Side-chain substitutions in a nanobody designed against a DUF6883 protein

The target was a bacterial DUF6883 domain-containing protein: MKIPNANKAVIDSEKLHNYILSPVHPVGRFKAAFFKKLGYSTNNWKVLEQDLRNQILSQNVNEVKLTRYGRKFIIKGFLRGPPKKTVQIVTVWAIIKGENIPRFITAYPGE

The starting nanobody, numbered sequentially along its chain, was: DVQLVESGGGLVQPGGSLRLSCAASESVSRLLMRAWYRQGPGEQRELVAVIAYSGWTNYADSVKGRFTISRDNAKNMVYLLMSNLRPEDTAVYYCNRENDSPWGQGTQVTVSS

Predicted complex (target, then binder):
């Protein structure tokens, strides 16, 4: 099963530039070094956006969790970064109650 | 929503050790990242350690080499082994799934001579 409305997914620039790729974000920095090894930094955050859309959202959903705010979708999939390095990551997406558009929440190593 | 319950805190002397535990009220997805946070007196809550399903971990610089996060996926438990404790480690410790709420009550760790 693929995530609903994958082609309309929202990936906020703040989630990429200021959170998961940021070396100074109080939480996101714990993951930024991992993504840097894959060739992603704040300088090319748009490349990560495109790679998440093209490589991750096309993969099957591993789990769907109901929350009080909506549905959480967990996709464990392969991501090939700019230096042609492929790793497995886990990505978390949410569809807010009353909406039908997935929103990127976070990502971290899967292997 | 799943409730996460912290335990294992206490009063220890500098240089001592404690092992914190994080139990879930219900089954939690093994794919979700698990984390320990702490909040000292008058401070904001800060991330201390994270662990992914694969066993990948990362730590705040202030605790690297002294703290070890681990998880038991079969028991749905997460642990924080704290060694060589210092007074500045005094805080309420919380476990969470990085992007999830609500927060639990936490467990108090006090390091005092």
């Amino acid at each position: 099963m693929k995530i609903p409305n994958a082609n309309k997914a929202v990936i906020d620039s703040e989630k990429l530039h200021n959170y998961i790729l940021s070396p100074v974000h109080p939480v996101g920095r714990f993951k930024a070094a991992f993504f840097k090894k894959l060739g992603y930094s704040t300088n090319n955050w748009k490349v990560l956006e495109q790679d998440l859309r093209n490589q991750i959202l096309s993969q099957n959903v591993n789990e769907v969790k109901l929350t009080r705010y909506g549905r959480k979708f967990i996709i464990k999939g392969f991501l090939r970064g700019p230096p042609k390095k492929t790793v497995q990551i886990v990505t978390v997406w949410a569809i807010i109650k009353g909406e039908n558009i997935p929103r990127f929440i976070t990502a971290y190593p899967g292997e | 929503d799943v409730q996460l319950v912290e335990s294992g805190g206490g009063l220890v002397q500098p240089g001592g050790s404690l092992r914190l535990s994080c139990a879930a009220s219900e089954s939690v997805s093994r794919l979700l990242m698990r984390a320990w946070y702490r909040q000292g007196p008058g401070e904001q809550r800060e991330l201390v350690a994270v662990i992914a399903y694969s066993g990948w971990t990362n730590y705040a610089d202030s605790v690297k080499g002294r703290f070890t996060i681990s998880r038991d996926n079969a028991k749905n438990m997460v642990y924080l082994l704290m060694s060589n404790l210092r007074p500045e480690d005094t805080a309420v410790y919380y476990c969470n799934r990085e992007n999830d709420s609500p927060w639990g009550q936490g467990t108090q760790v006090t390091v005092s001579s």

All structures and binding effects described here were computed, not measured, and may be mistaken.

Introduced into the starting binder, Ser29 to Phe in CDR1 and Asn58 to Gln in CDR2 produced a predicted loss in binding. Phe29 gave up the serine's hydrogen bond to target Glu63 and instead lay against target residues 63 to 65, Lys72 and Ile74. Gln58 still touched target Phe30 but no longer hydrogen-bonded to its backbone. The added packing, even with new binder backbone bonds to Glu63, apparently did not repay these losses.

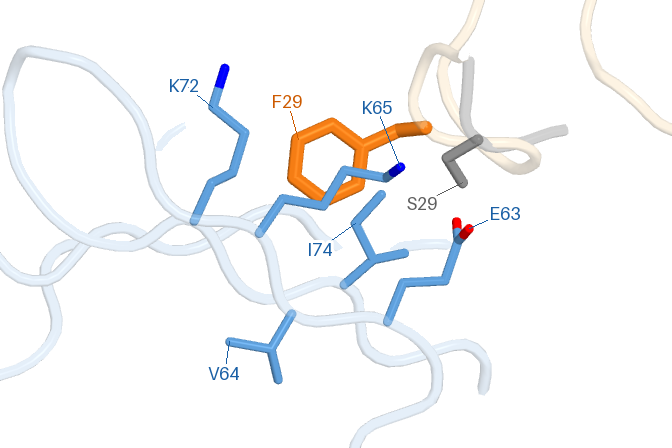
Ser29 to Phe near target Glu63, Lys65 and Ile74, with the old side chain gray, the new one orange and target residues blue. Each close-up shows one of several predicted models, with close polar atoms joined by dashes; some don't hold up in repeat predictions, and the text doesn't count them.

The variant combining Ala52 to Ile and Ser54 to Phe, both in CDR2, was predicted to reduce affinity sharply. Ala52 had only grazed target Tyr108 and Pro109, while Ser54 had rested against target Glu111. The new complex could not be modelled reliably. Both substitutions added bulk, so crowding was a possible cause.

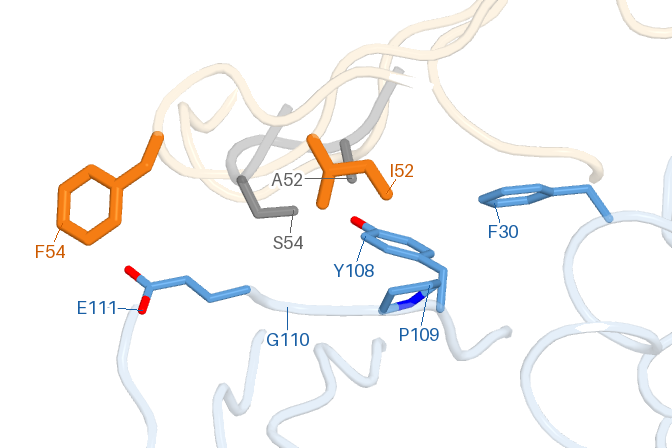
Ala52 to Ile and Ser54 to Phe near target Tyr108, Pro109 and Glu111.

Set against the starting design, the CDR2 variant Ala52 to Thr with Tyr59 to Leu showed superior predicted binding. The threonine packed against target Tyr108, which alanine had scarcely reached, while position 59 remained marginal to target Phe30. A modest enlargement may have filled a gap, although the substitutions were not tested separately. Both were carried forward as the current lead.

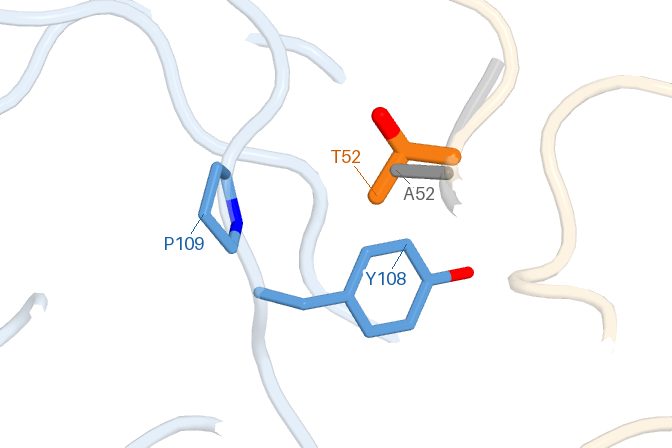
Ala52 to Thr beside target Tyr108 and Pro109.

For Leu59 to Ile with Glu98 to Lys, the computed result was much weaker binding, and no dependable structure emerged. Leu59 had contributed little contact, but Glu98, in CDR3, had formed a salt bridge with target Lys31 and a hydrogen bond with target Tyr19. Placing a positive charge beside that lysine was the likelier source of the loss.

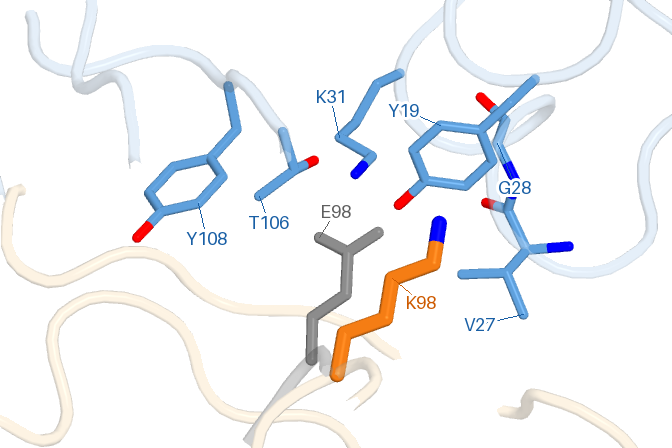
Glu98 to Lys, laid onto the earlier design's pose, near target Tyr19, Val27 and Lys31.

Introduced into the current lead, Leu31 to Phe in CDR1 and Thr52 to Val produced a large predicted loss in binding. Phe31 kept its contacts with target Ile74 and the Tyr108 backbone, but left Glu63 for Asn62, Lys76 and Val90. Val52 met target Tyr108 as threonine had. Elsewhere, binder Arg97 approached the like-charged target Lys65, and binder Glu98 lost contact with target Val27. The larger ring may have shifted the binder unfavorably, though loss of the threonine hydroxyl could also have mattered.

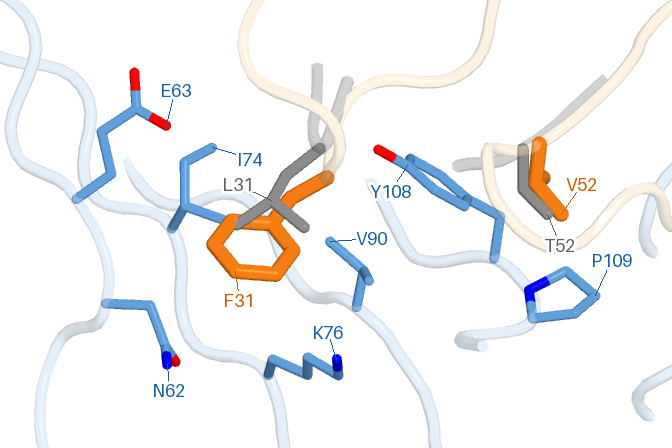
Leu31 to Phe and Thr52 to Val near target Glu63, Ile74, Lys76 and Tyr108.

The single CDR3 substitution Asn99 to Gln was predicted to be essentially affinity-neutral. The longer amide exchanged packing against target Ile105 for a hydrogen bond to target Tyr19, seemingly an even trade. The lead kept Asn99.

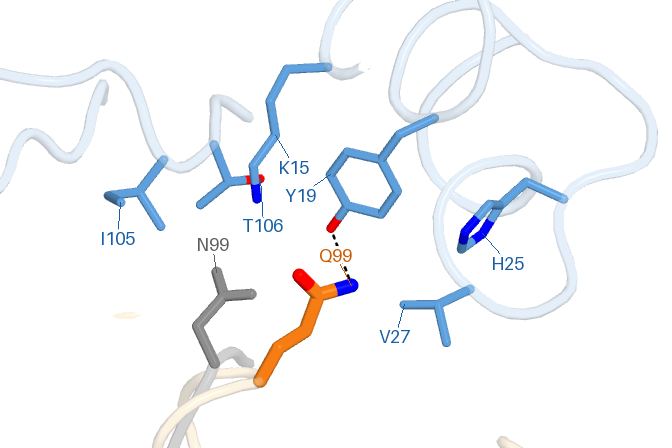
Asn99 to Gln near target Tyr19 and Ile105.

Compared with the current lead, Thr52 to Trp with Ser101 to Asp gave far inferior predicted binding and no trustworthy model of the complex. Ser101, in CDR3, had made no persistent contact, whereas Thr52 had sat directly against target Tyr108. An indole was probably too large for that space, although an effect of the added charge could not be excluded.

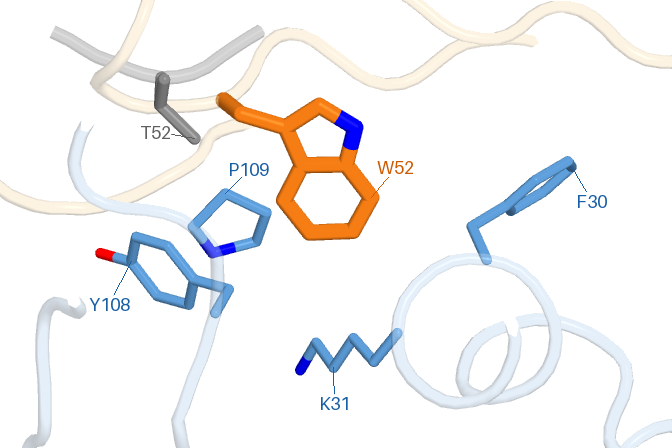
Thr52 to Trp beside target Tyr108 and Pro109.

Much weaker binding was computed for Thr52 to Asn with Asn99 to Ser. Asn52 replaced packing on target Tyr108 with a hydrogen bond to the target Pro109 backbone, and Ser99 only brushed target Ile105. Binder Tyr53 gained a hydrogen bond to target Lys76, but binder Met33 and Glu98 lost their packing on target Lys31 and Val27, respectively. The new polar contacts seemed a poor exchange for close fit.

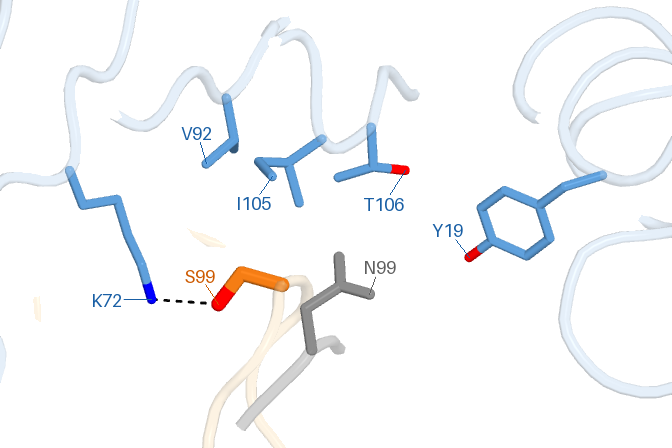
Asn99 to Ser near target Lys72 and Ile105.

Introduced alone, Ser54 to Gly produced a predicted gain in binding. Serine had packed against target Glu111, whereas glycine barely met Gly110 and Glu111, so added contact did not explain the gain. Removing the side chain may have relieved crowding or let CDR2 turn more comfortably. This variant became the current lead.

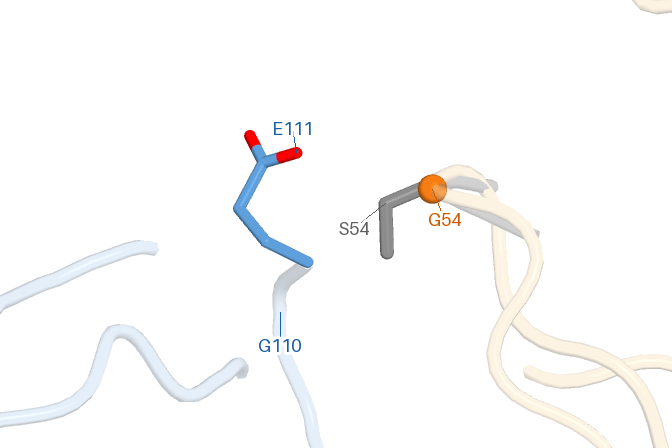
Ser54 to Gly beside target Gly110 and Glu111.

Asn58 to Tyr was predicted to be an affinity-reducing change. The ring packed on target Phe30, but the hydrogen bond to that residue's backbone disappeared. Despite some new contacts nearby, binder Leu31 also lost its backbone bond to target Tyr108 and its packing on target Glu63. Since glutamine had likewise failed to keep the Phe30 bond, asparagine's short amide appeared to have the appropriate reach.

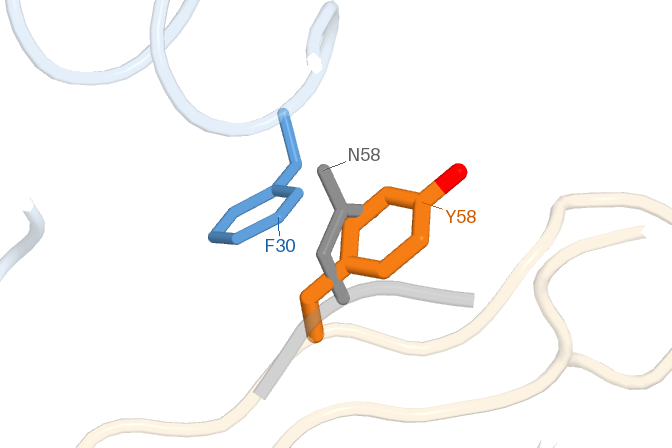
Asn58 to Tyr beside target Phe30.

When Asn99 to Gln was set against the lead now carrying Gly54, its predicted binding was practically indistinguishable. Asparagine had only skimmed target Lys72, Ile105 and Thr106, and glutamine packed against target Tyr19. Once more, reaching that tyrosine brought no evident benefit, and Asn99 stayed.

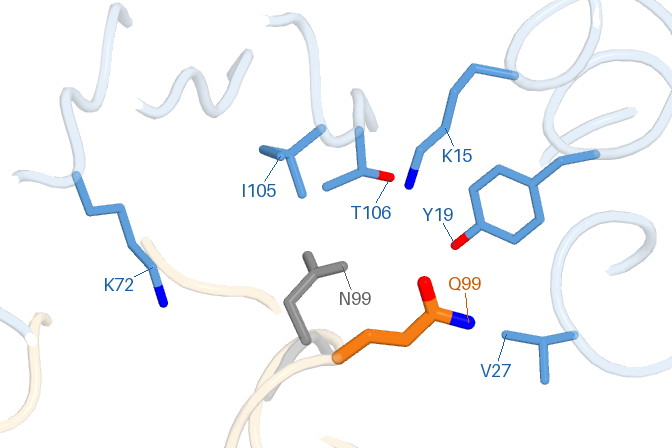
Asn99 to Gln near target Tyr19, Lys72, Ile105 and Thr106.

The calculation for Tyr53 to Asp with Trp56 to Met, both in CDR2, gave far weaker binding and left the binder's placement uncertain. Tyr53 had hardly touched target Lys76, but Trp56 had spread across target Lys31, Phe34 and Pro109. A slender methionine probably could not replace that broad aromatic face, though the aspartate may have shared the blame.

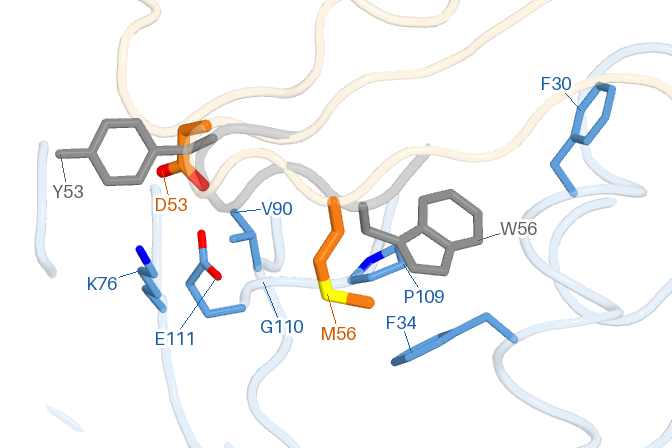
Trp56 to Met and Tyr53 to Asp near target Phe34, Lys76 and Pro109.

Introduced together into CDR3, Glu98 to Tyr and Asp100 to Asn produced a large predicted loss in binding. Tyr98 packed against target Val27 and Lys31, but forfeited the salt bridge to Lys31 and the hydrogen bonds to target Tyr19 and Thr106. Asp100 had no lasting contact in this lead, and asparagine only grazed target Lys72. As with the lysine variant, the result pointed to a need for the carboxylate at position 98.

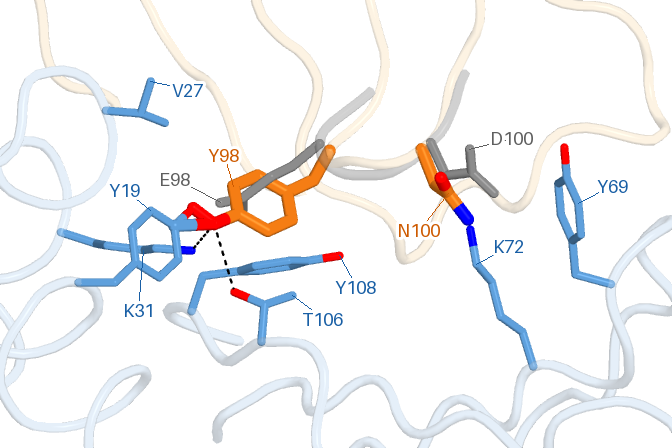
Glu98 to Tyr and Asp100 to Asn near target Tyr19, Lys31, Lys72 and Thr106.

The variant pairing Leu31 to Lys with Asn58 to Gln was predicted to be strongly affinity-reducing, and its complex could not be modelled with confidence. Leu31 had packed on target Glu63 and Ile74, and Asn58 had bonded to the target Phe30 backbone. A charge beside the nonpolar Ile74 may have compounded the cost of lengthening the amide.

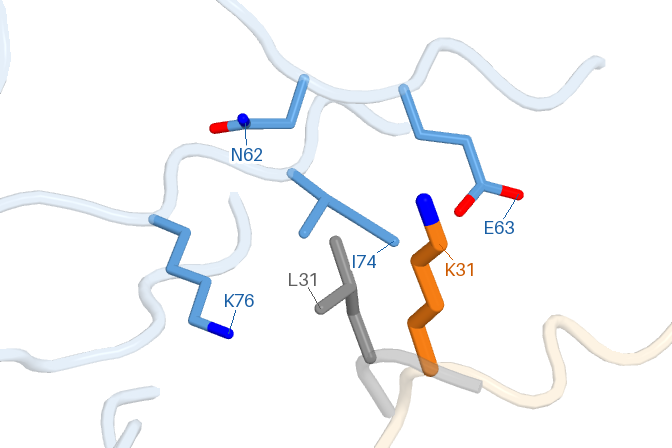
Leu31 to Lys near target Glu63, Ile74 and Lys76.

Set against the current lead, Leu32 to Phe in CDR1 with Pro102 to Asp in CDR3 showed superior predicted binding. Leucine had rested on target Ile74, and the phenyl ring extended that contact to Val92, Lys65 and Lys72, whose long side chains offer hydrocarbon surface. Asp102 formed a salt bridge with target Arg68, where proline had made no stable contact. Either or both could have supplied the gain, and both were carried forward.

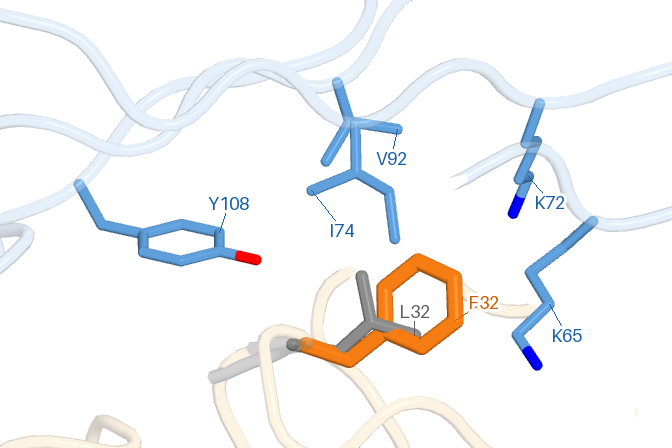
Leu32 to Phe among target Lys65, Lys72, Ile74 and Val92.

For Ser29 to Lys with Val50 to Lys, much weaker binding was computed, with no reliable binding geometry. Ser29 had hydrogen-bonded to target Glu63, and Val50, in CDR2, had packed on target Phe30. Although Lys29 might have paired with the glutamate, Lys50 probably forced a charge into a hydrophobic contact near target Lys31.

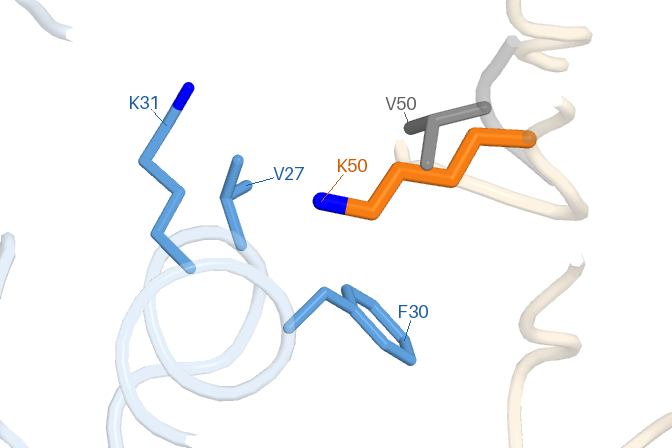
Val50 to Lys near target Val27, Phe30 and Lys31.

The best design overall, predicted to bind far better than the start, carried Leu32 to Phe, Ala52 to Thr, Ser54 to Gly, Tyr59 to Leu and Pro102 to Asp: DVQLVESGGGLVQPGGSLRLSCAASESVSRLFMRAWYRQGPGEQRELVAVITYGGWTNLADSVKGRFTISRDNAKNMVYLLMSNLRPEDTAVYYCNRENDSDWGQGTQVTVSS

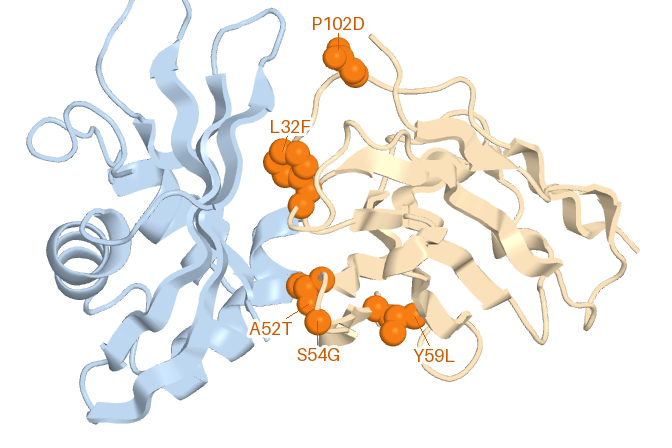
The whole final complex, with the target pale blue, the binder pale orange and side chains that differ from the start as orange spheres.

The predictions favored a binder that covered the target's nonpolar surfaces with well-sized side chains. Binder Leu31 and Phe32 lay over target Ile74, Leu47 and Val50 against target Phe30, Met33 against target Tyr108, and the broad ring of Trp56 against target Lys31 and Pro109. Backbone hydrogen bonds from binder positions 31 and 33 to target Tyr108 secured CDR1. Beside target residues 108 to 111, a compact threonine at binder position 52 and glycine at 54 were preferred.

Among polar contacts, the predictions favored glutamate at binder position 98 for target Lys31, Tyr19 and Thr106, asparagine at 58 for the target Phe30 backbone, serine at 29 for target Glu63, and aspartate at 102 for target Arg68. Position 99 accepted either amide. They disfavored bulk at 52 and 54, lysine at 31, 50 or 98, and aromatic rings in place of established hydrogen bonds, although most of these inferences rested on paired substitutions.